The target was the ribosomal subunit interface protein from Sutterellaceae.

Target sequence: MTAQIVFHGINRSAAVEAAVNEKLEGLAKFDNQIGPCKVTVTQEGHQTMGPFTIRVDLVASGRNLIVTRTNQDVMAALTESFDTIRRSVVEEADKRRQH

Starting nanobody (VHH), numbered sequentially along the chain: DVQLVESGGGLVQPGGSLRLSCAASGFTISDYTMGWFRQAPGKEREFIGAIMPGLGFAYYAVSEKGRFTISRDNSKNTLYLQMNSLRPEDTAVYYCAAADSEVISNNPDDYDYWGQGTLVTVSS

A model of the two together, with the target as the first chain:
Amino acid sequence: MTAQIVFHGINRSAAVEAAVNEKLEGLAKFDNQIGPCKVTVTQEGHQTMGPFTIRVDLVASGRNLIVTRTNQDVMAALTESFDTIRRSVVEEADKRRQH
Amino acid sequence: DVQLVESGGGLVQPGGSLRLSCAASGFTISDYTMGWFRQAPGKEREFIGAIMPGLGFAYYAVSEKGRFTISRDNSKNTLYLQMNSLRPEDTAVYYCAAADSEVISNNPDDYDYWGQGTLVTVSS
Repeated sequence: MTAQIVFHGINRSAAVEAAVNEKLEGLAKFDNQIGPCKVTVTQEGHQTMGPFTIRVDLVASGRNLIVTRTNQDVMAALTESFDTIRRSVVEEADKRRQH
Repeated sequence: DVQLVESGGGLVQPGGSLRLSCAASGFTISDYTMGWFRQAPGKEREFIGAIMPGLGFAYYAVSEKGRFTISRDNSKNTLYLQMNSLRPEDTAVYYCAAADSEVISNNPDDYDYWGQGTLVTVSS
């Protein structure tokens, strides 16, 4: 599965795209109903580097989940965003199993 | 101990504006995902939008984009919903909600605390 990835204020990055798709694949082991994912990468400044804002919009088990994280390092913002999403996905999966 | 109290509802003419307030006690609103929902008679609760903890990124349902603005005043521990260009279909009970969560969700089941609601009627 692949995410829709949008870049604002920054050139497309194959490394970012690969990392997004790897993280999205990693969610599948926690929830078998992972749906559409959109990731927006925004450079907030107009200097040479950051900060960067990552927004993840994910459909998982019928819920729309939205997370935004900002960091001077784009890969850190990405990791923080997907870690937060994973915690929510795991929490919901655990609720379904425990009823 | 946790309480959310909405206020500011009332009767307004089409095209008018209204600002709703949600006073929170028992927790710090900037630590929570804070959301607004509404429920029209005979309908399911509808997600309007929410604001994330910390820096306060706000997310809005597509249908409400541009007319409604969510903000908060951390010094008063109060969440706001500014509604402009109101229409009869905006008539509903408006609820604020809080989630102990770092994500915004459009699902009411993900919110832990709810106010009792404030009625907004848009009619000529």

Nothing was tested experimentally, so all structures and effects on binding are a model's predictions.

The first candidate carried Y59W, at a CDR2 tyrosine that rested against target R55 and I66. The mutation was predicted to impair binding. No reliable pose was obtained, so the cause was uncertain, although the larger indole may have fitted this site poorly.

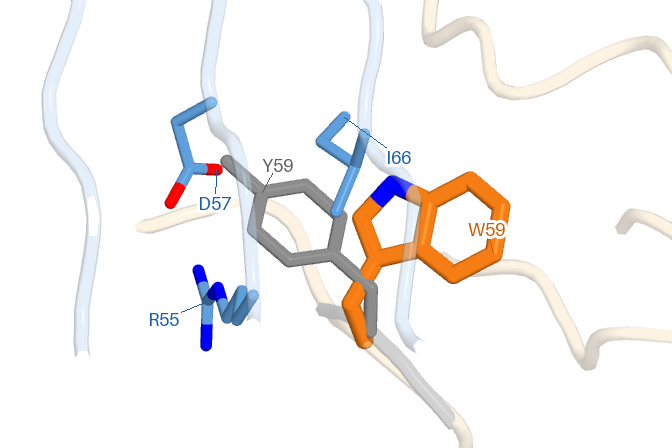
Y59W laid onto the earlier design's pose near target R55, D57 and I66, with the old side chain in gray, the new one in orange and target residues in blue. These views use one predicted model apiece and draw its polar contacts as dashes; some don't hold up in repeat predictions, and the text doesn't count them.

Y59D replaced the same tyrosine, beside target R55 and I66, with a short acidic residue. Predicted binding was greatly reduced, and the complex could not be modelled with confidence. A negative charge near the arginine was apparently no substitute for the packing surface of a ring.

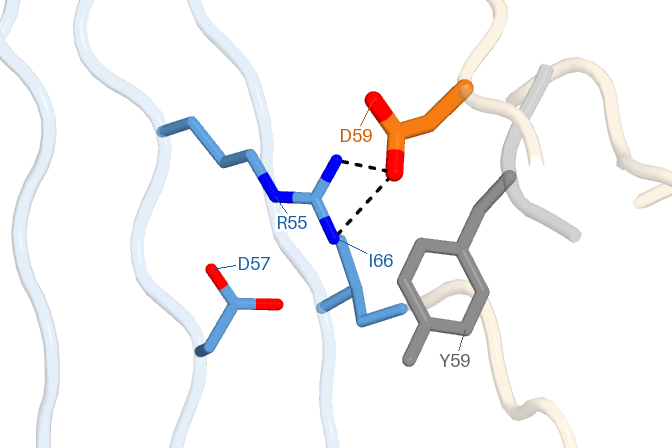
Y59D beside target R55, D57 and I66.

F57L and Y59M together made both CDR2 contact rings aliphatic; F57 had touched target R55 and T68, and Y59 target R55 and I66. The calculation strongly disfavored the pair and gave no dependable pose. Hydrophobicity alone seemed insufficient at one or both positions.

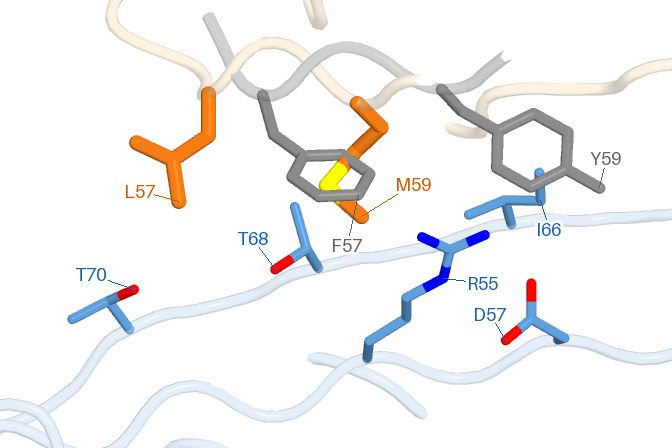
F57L and Y59M with target R55, D57, I66, T68 and T70.

F57H, at the ring contacting target R55 and T68, was combined with N106Y in CDR3, where the asparagine lay against target N64 and hydrogen-bonded to its backbone. This candidate was predicted to diminish binding sharply. Its binding mode was unresolved, and the effects of a more polar ring at 57 and added bulk at 106 could not be separated.

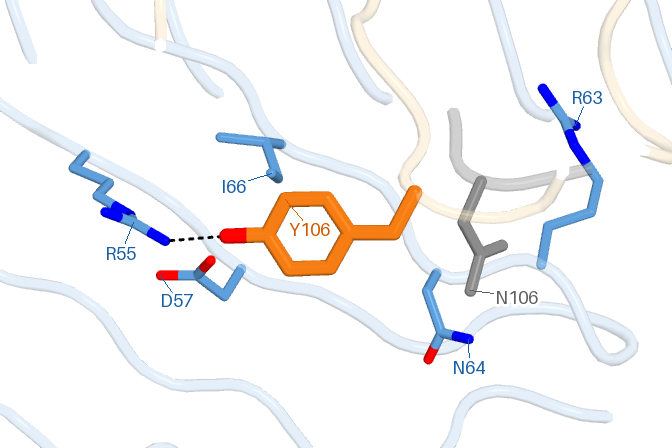
N106Y with target R55, D57, R63, N64 and I66.

I104F and D110F placed aromatic rings in CDR3. Binder I104 had packed and paired backbones with target I66, while D110 formed a salt bridge with target R63 and lay near the like-charged target E92. Predicted binding fell steeply, with no credible pose. Crowding or loss of the salt bridge may have outweighed any relief of repulsion.

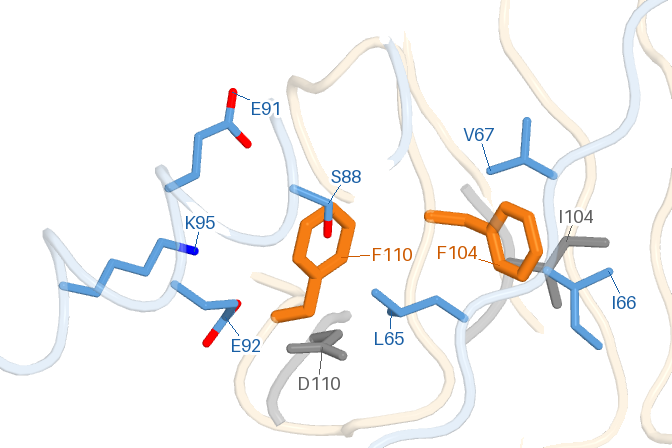
I104F and D110F among target residues including L65, I66, V67 and E92.

Another candidate paired E102S with N106P. Binder E102 had formed salt bridges with target R69 and R87 and touched T84, and N106 had bonded to the backbone of target N64. The pair was heavily disfavored by the calculation and could not be placed reliably. Either mutation could have been responsible, since serine lacks the charge and proline lacks a backbone hydrogen-bond donor.

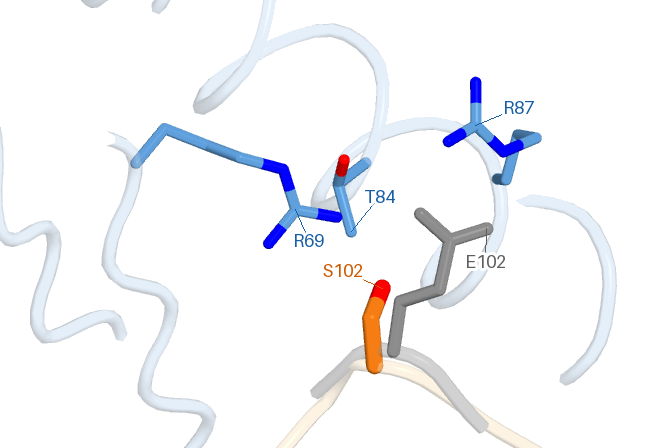
E102S laid onto the earlier design's pose, with target R69, T84 and R87.

N106D exchanged the amide facing target N64 for a carboxylate of similar shape. It was predicted to improve binding, and this candidate replaced the starting design as the incumbent. The aspartate kept the bonds to the target backbone and added a hydrogen bond to the N64 side chain, a plausible source of the gain. Elsewhere, binder V103 reached target L65, and E102 lost contact with target T84.

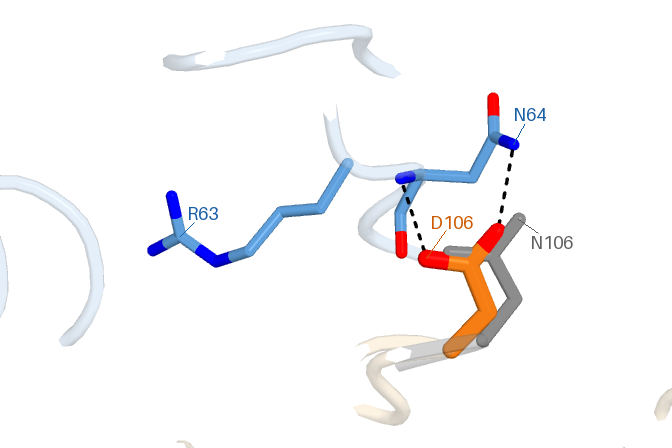
N106D beside target R63 and N64.

F57E put an acid in place of a ring that, in the incumbent, lay against target T68. Predicted binding was reduced. The glutamate hydrogen-bonded to that threonine, but this apparently did not compensate for the lost aromatic packing.

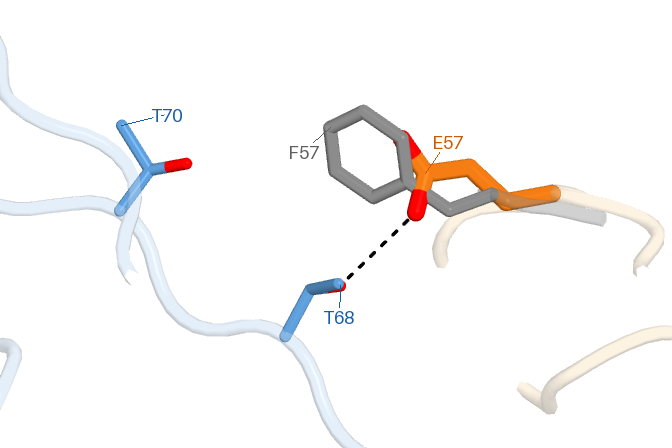
F57E with target T68 and T70.

S30N in CDR1 and G56N in CDR2 altered residues with no persistent target contact. The calculation favored the pair, and both mutations joined N106D in the incumbent. Neither asparagine engaged the target steadily. Binder E102 regained its contact with target T84, but the contacts offered no clear explanation for the gain.

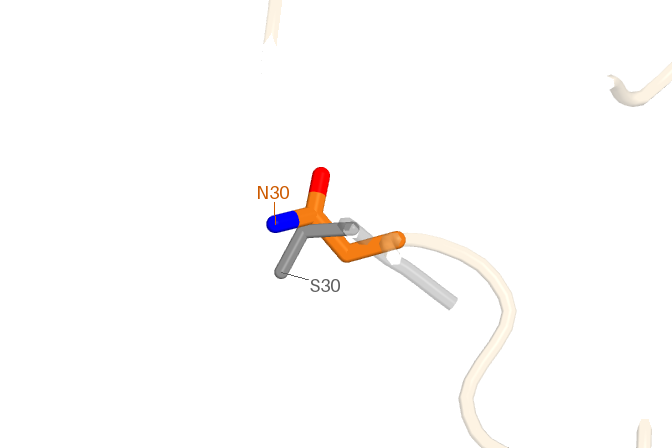
S30N, with no target residue close enough to be drawn.

M52L and L55Q were introduced together in CDR2, where M52 had rested on target V67 and T68, and L55 only grazed target T68 and R69. They were predicted to boost binding and were both carried forward. Binder L52 retained contact with target V67, while Q55 hydrogen-bonded to the backbone and side chain of target T68. These new bonds probably helped, although neither mutation was tested alone.

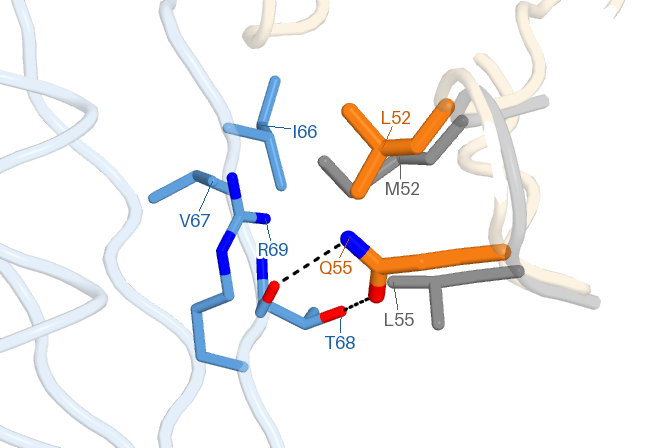
M52L and L55Q with target I66, V67, T68 and R69.

E102Y and V103W enlarged adjacent CDR3 residues. The glutamate had bridged target R69 and R87, and the valine sat between target strand residue V67 and helix residues T84, I85 and S88. The combination was predicted to impair binding severely, and no trustworthy pose emerged. Lost charge pairing and overfilling of the valine's site were both plausible causes.

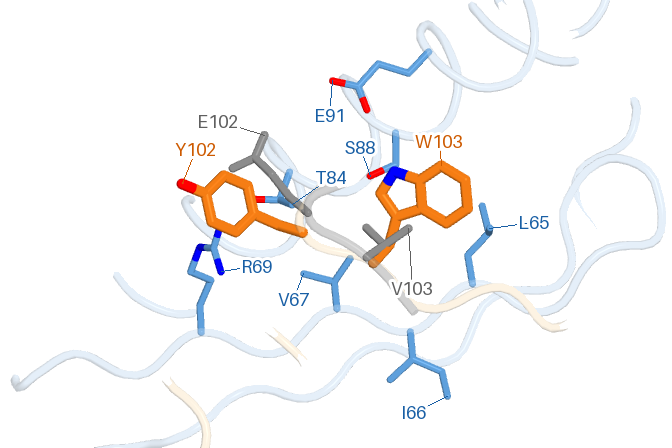
E102Y and V103W among target residues including V67, R69, T84 and S88.

Q55H replaced the glutamine that hydrogen-bonded to target T68. The calculation disfavored it. Histidine made only glancing contact with the threonine, and packing was lost between binder E102 and target T84 and between binder D110 and target R63. The rigid ring probably could not reproduce the reach and bonding geometry of glutamine.

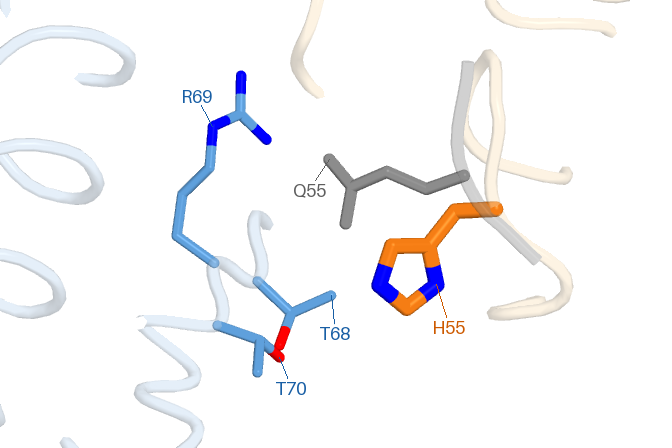
Q55H near target T68, R69 and T70.

T33V changed a CDR1 residue that had no stable contact with the target. Predicted binding was essentially unchanged, and the incumbent was retained. Some packing shifted elsewhere, but the valine likewise made no lasting contact, consistent with a minor role for this position.

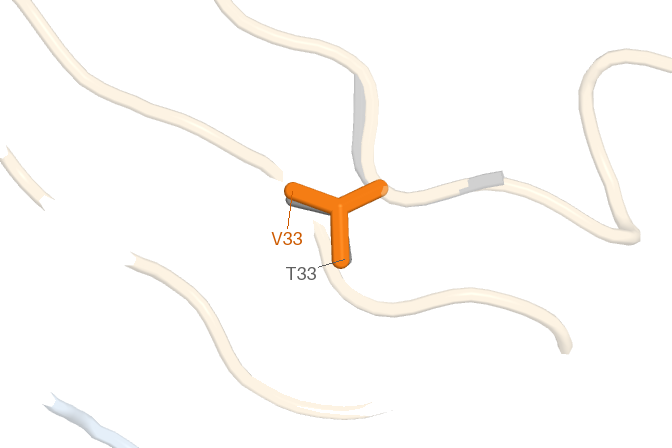
T33V, with no target residue near enough to show.

Q55L and D106N restored the starting residues at positions that hydrogen-bonded to target T68 and N64, respectively. This candidate was predicted to diminish binding. The leucine merely brushed target T68, the asparagine lacked the bond to the side chain of target N64, and binder L52 and V103 both lost contact with target V67. The result supported a role for these polar contacts without apportioning it between them.

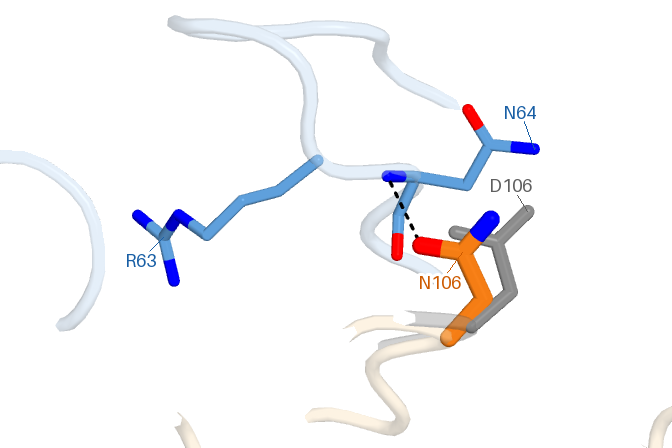
D106N beside target R63 and N64.

F57S removed a ring that by then packed against target R55, I66 and T68. Predicted binding dropped sharply. Serine made no sustained contact, binder Q55 lost its bond to the backbone of target T68, and binder E102 lost its salt bridge to target R87. The ring therefore appeared to help seat the wider interface.

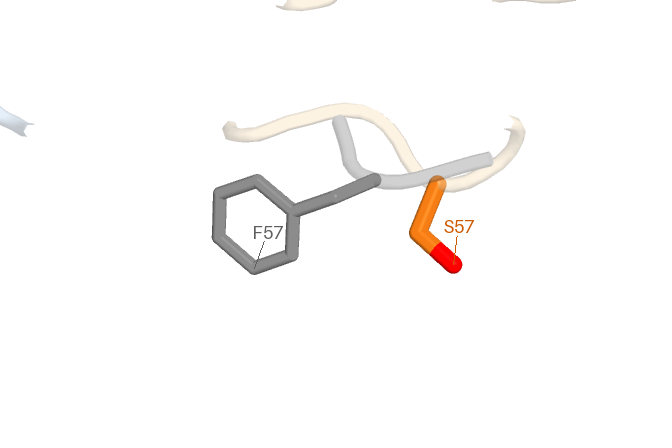
F57S, with the old binder laid onto the new pose and no target residue close enough to be drawn.

F57N, at the same ring over target R55, I66 and T68, was combined with I104L, at the residue paired with target I66. The calculation strongly disfavored this candidate. Leucine preserved the packing and backbone bond, whereas asparagine disengaged, and the same distant contacts were lost as with F57S. That resemblance pointed to position 57, although a cost from I104L could not be excluded.

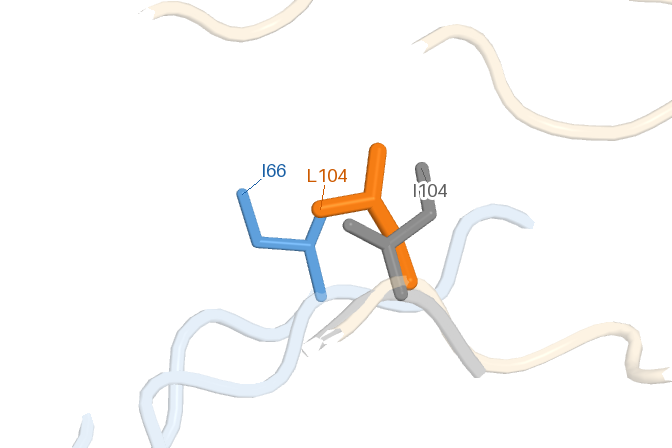
I104L against target I66.

D106L put a hydrophobic side chain in place of the aspartate bonded to target N64. It was predicted to impair binding greatly. Leucine kept the backbone pairing and touched target N64 and I66, but could form no side-chain hydrogen bonds. Binder F57 also lost its packing, while Y59 gained contact with target T68. The penalty probably reflected both the missing bonds and this CDR2 rearrangement.

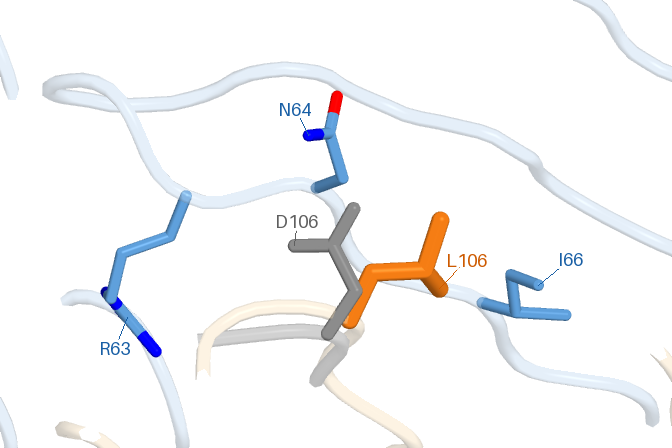
D106L with target R63, N64 and I66.

The best design overall carried S30N, M52L, L55Q, G56N and N106D. Its predicted binding was greatly improved over the start, and its interface was modelled with confidence.

Final sequence: DVQLVESGGGLVQPGGSLRLSCAASGFTINDYTMGWFRQAPGKEREFIGAILPGQNFAYYAVSEKGRFTISRDNSKNTLYLQMNSLRPEDTAVYYCAAADSEVISDNPDDYDYWGQGTLVTVSS

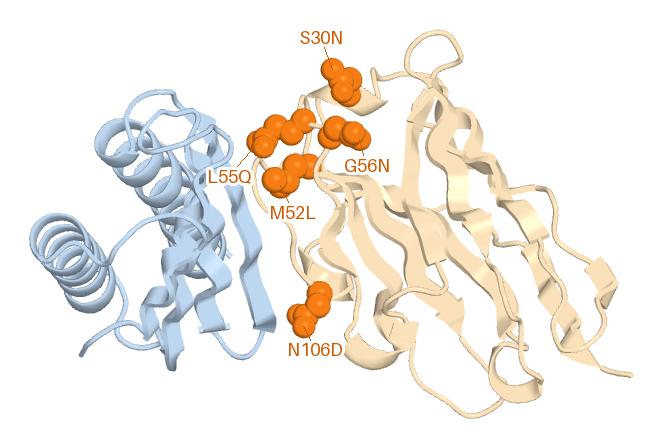
The final complex, with the target in pale blue, the binder in pale orange and side chains that differ from the start as orange spheres.

The predictions favored a binder whose CDR3 paired with the target strand, through backbone hydrogen bonds from I104 to target I66 and from D106 to target N64. At position 106, a short polar side chain was preferred, with aspartate ahead of asparagine and far ahead of leucine. The favored design also kept a compact V103 between the target strand and helix, E102 against target R69 and R87, and N107 and D110 against target R63. Positions 102, 103, 104 and 110 were changed only in double mutants, so their individual requirements remained uncertain.

In CDR2, the predictions favored F57 and Y59 as aromatic cover for target R55 and I66, glutamine at 55 to hydrogen-bond with target T68, and a hydrophobic residue at 52 against target V67. They argued against small or polar residues at 57, tryptophan or aspartate at 59, histidine at 55, and combinations that removed the CDR3 salt bridges or added bulky rings to that loop.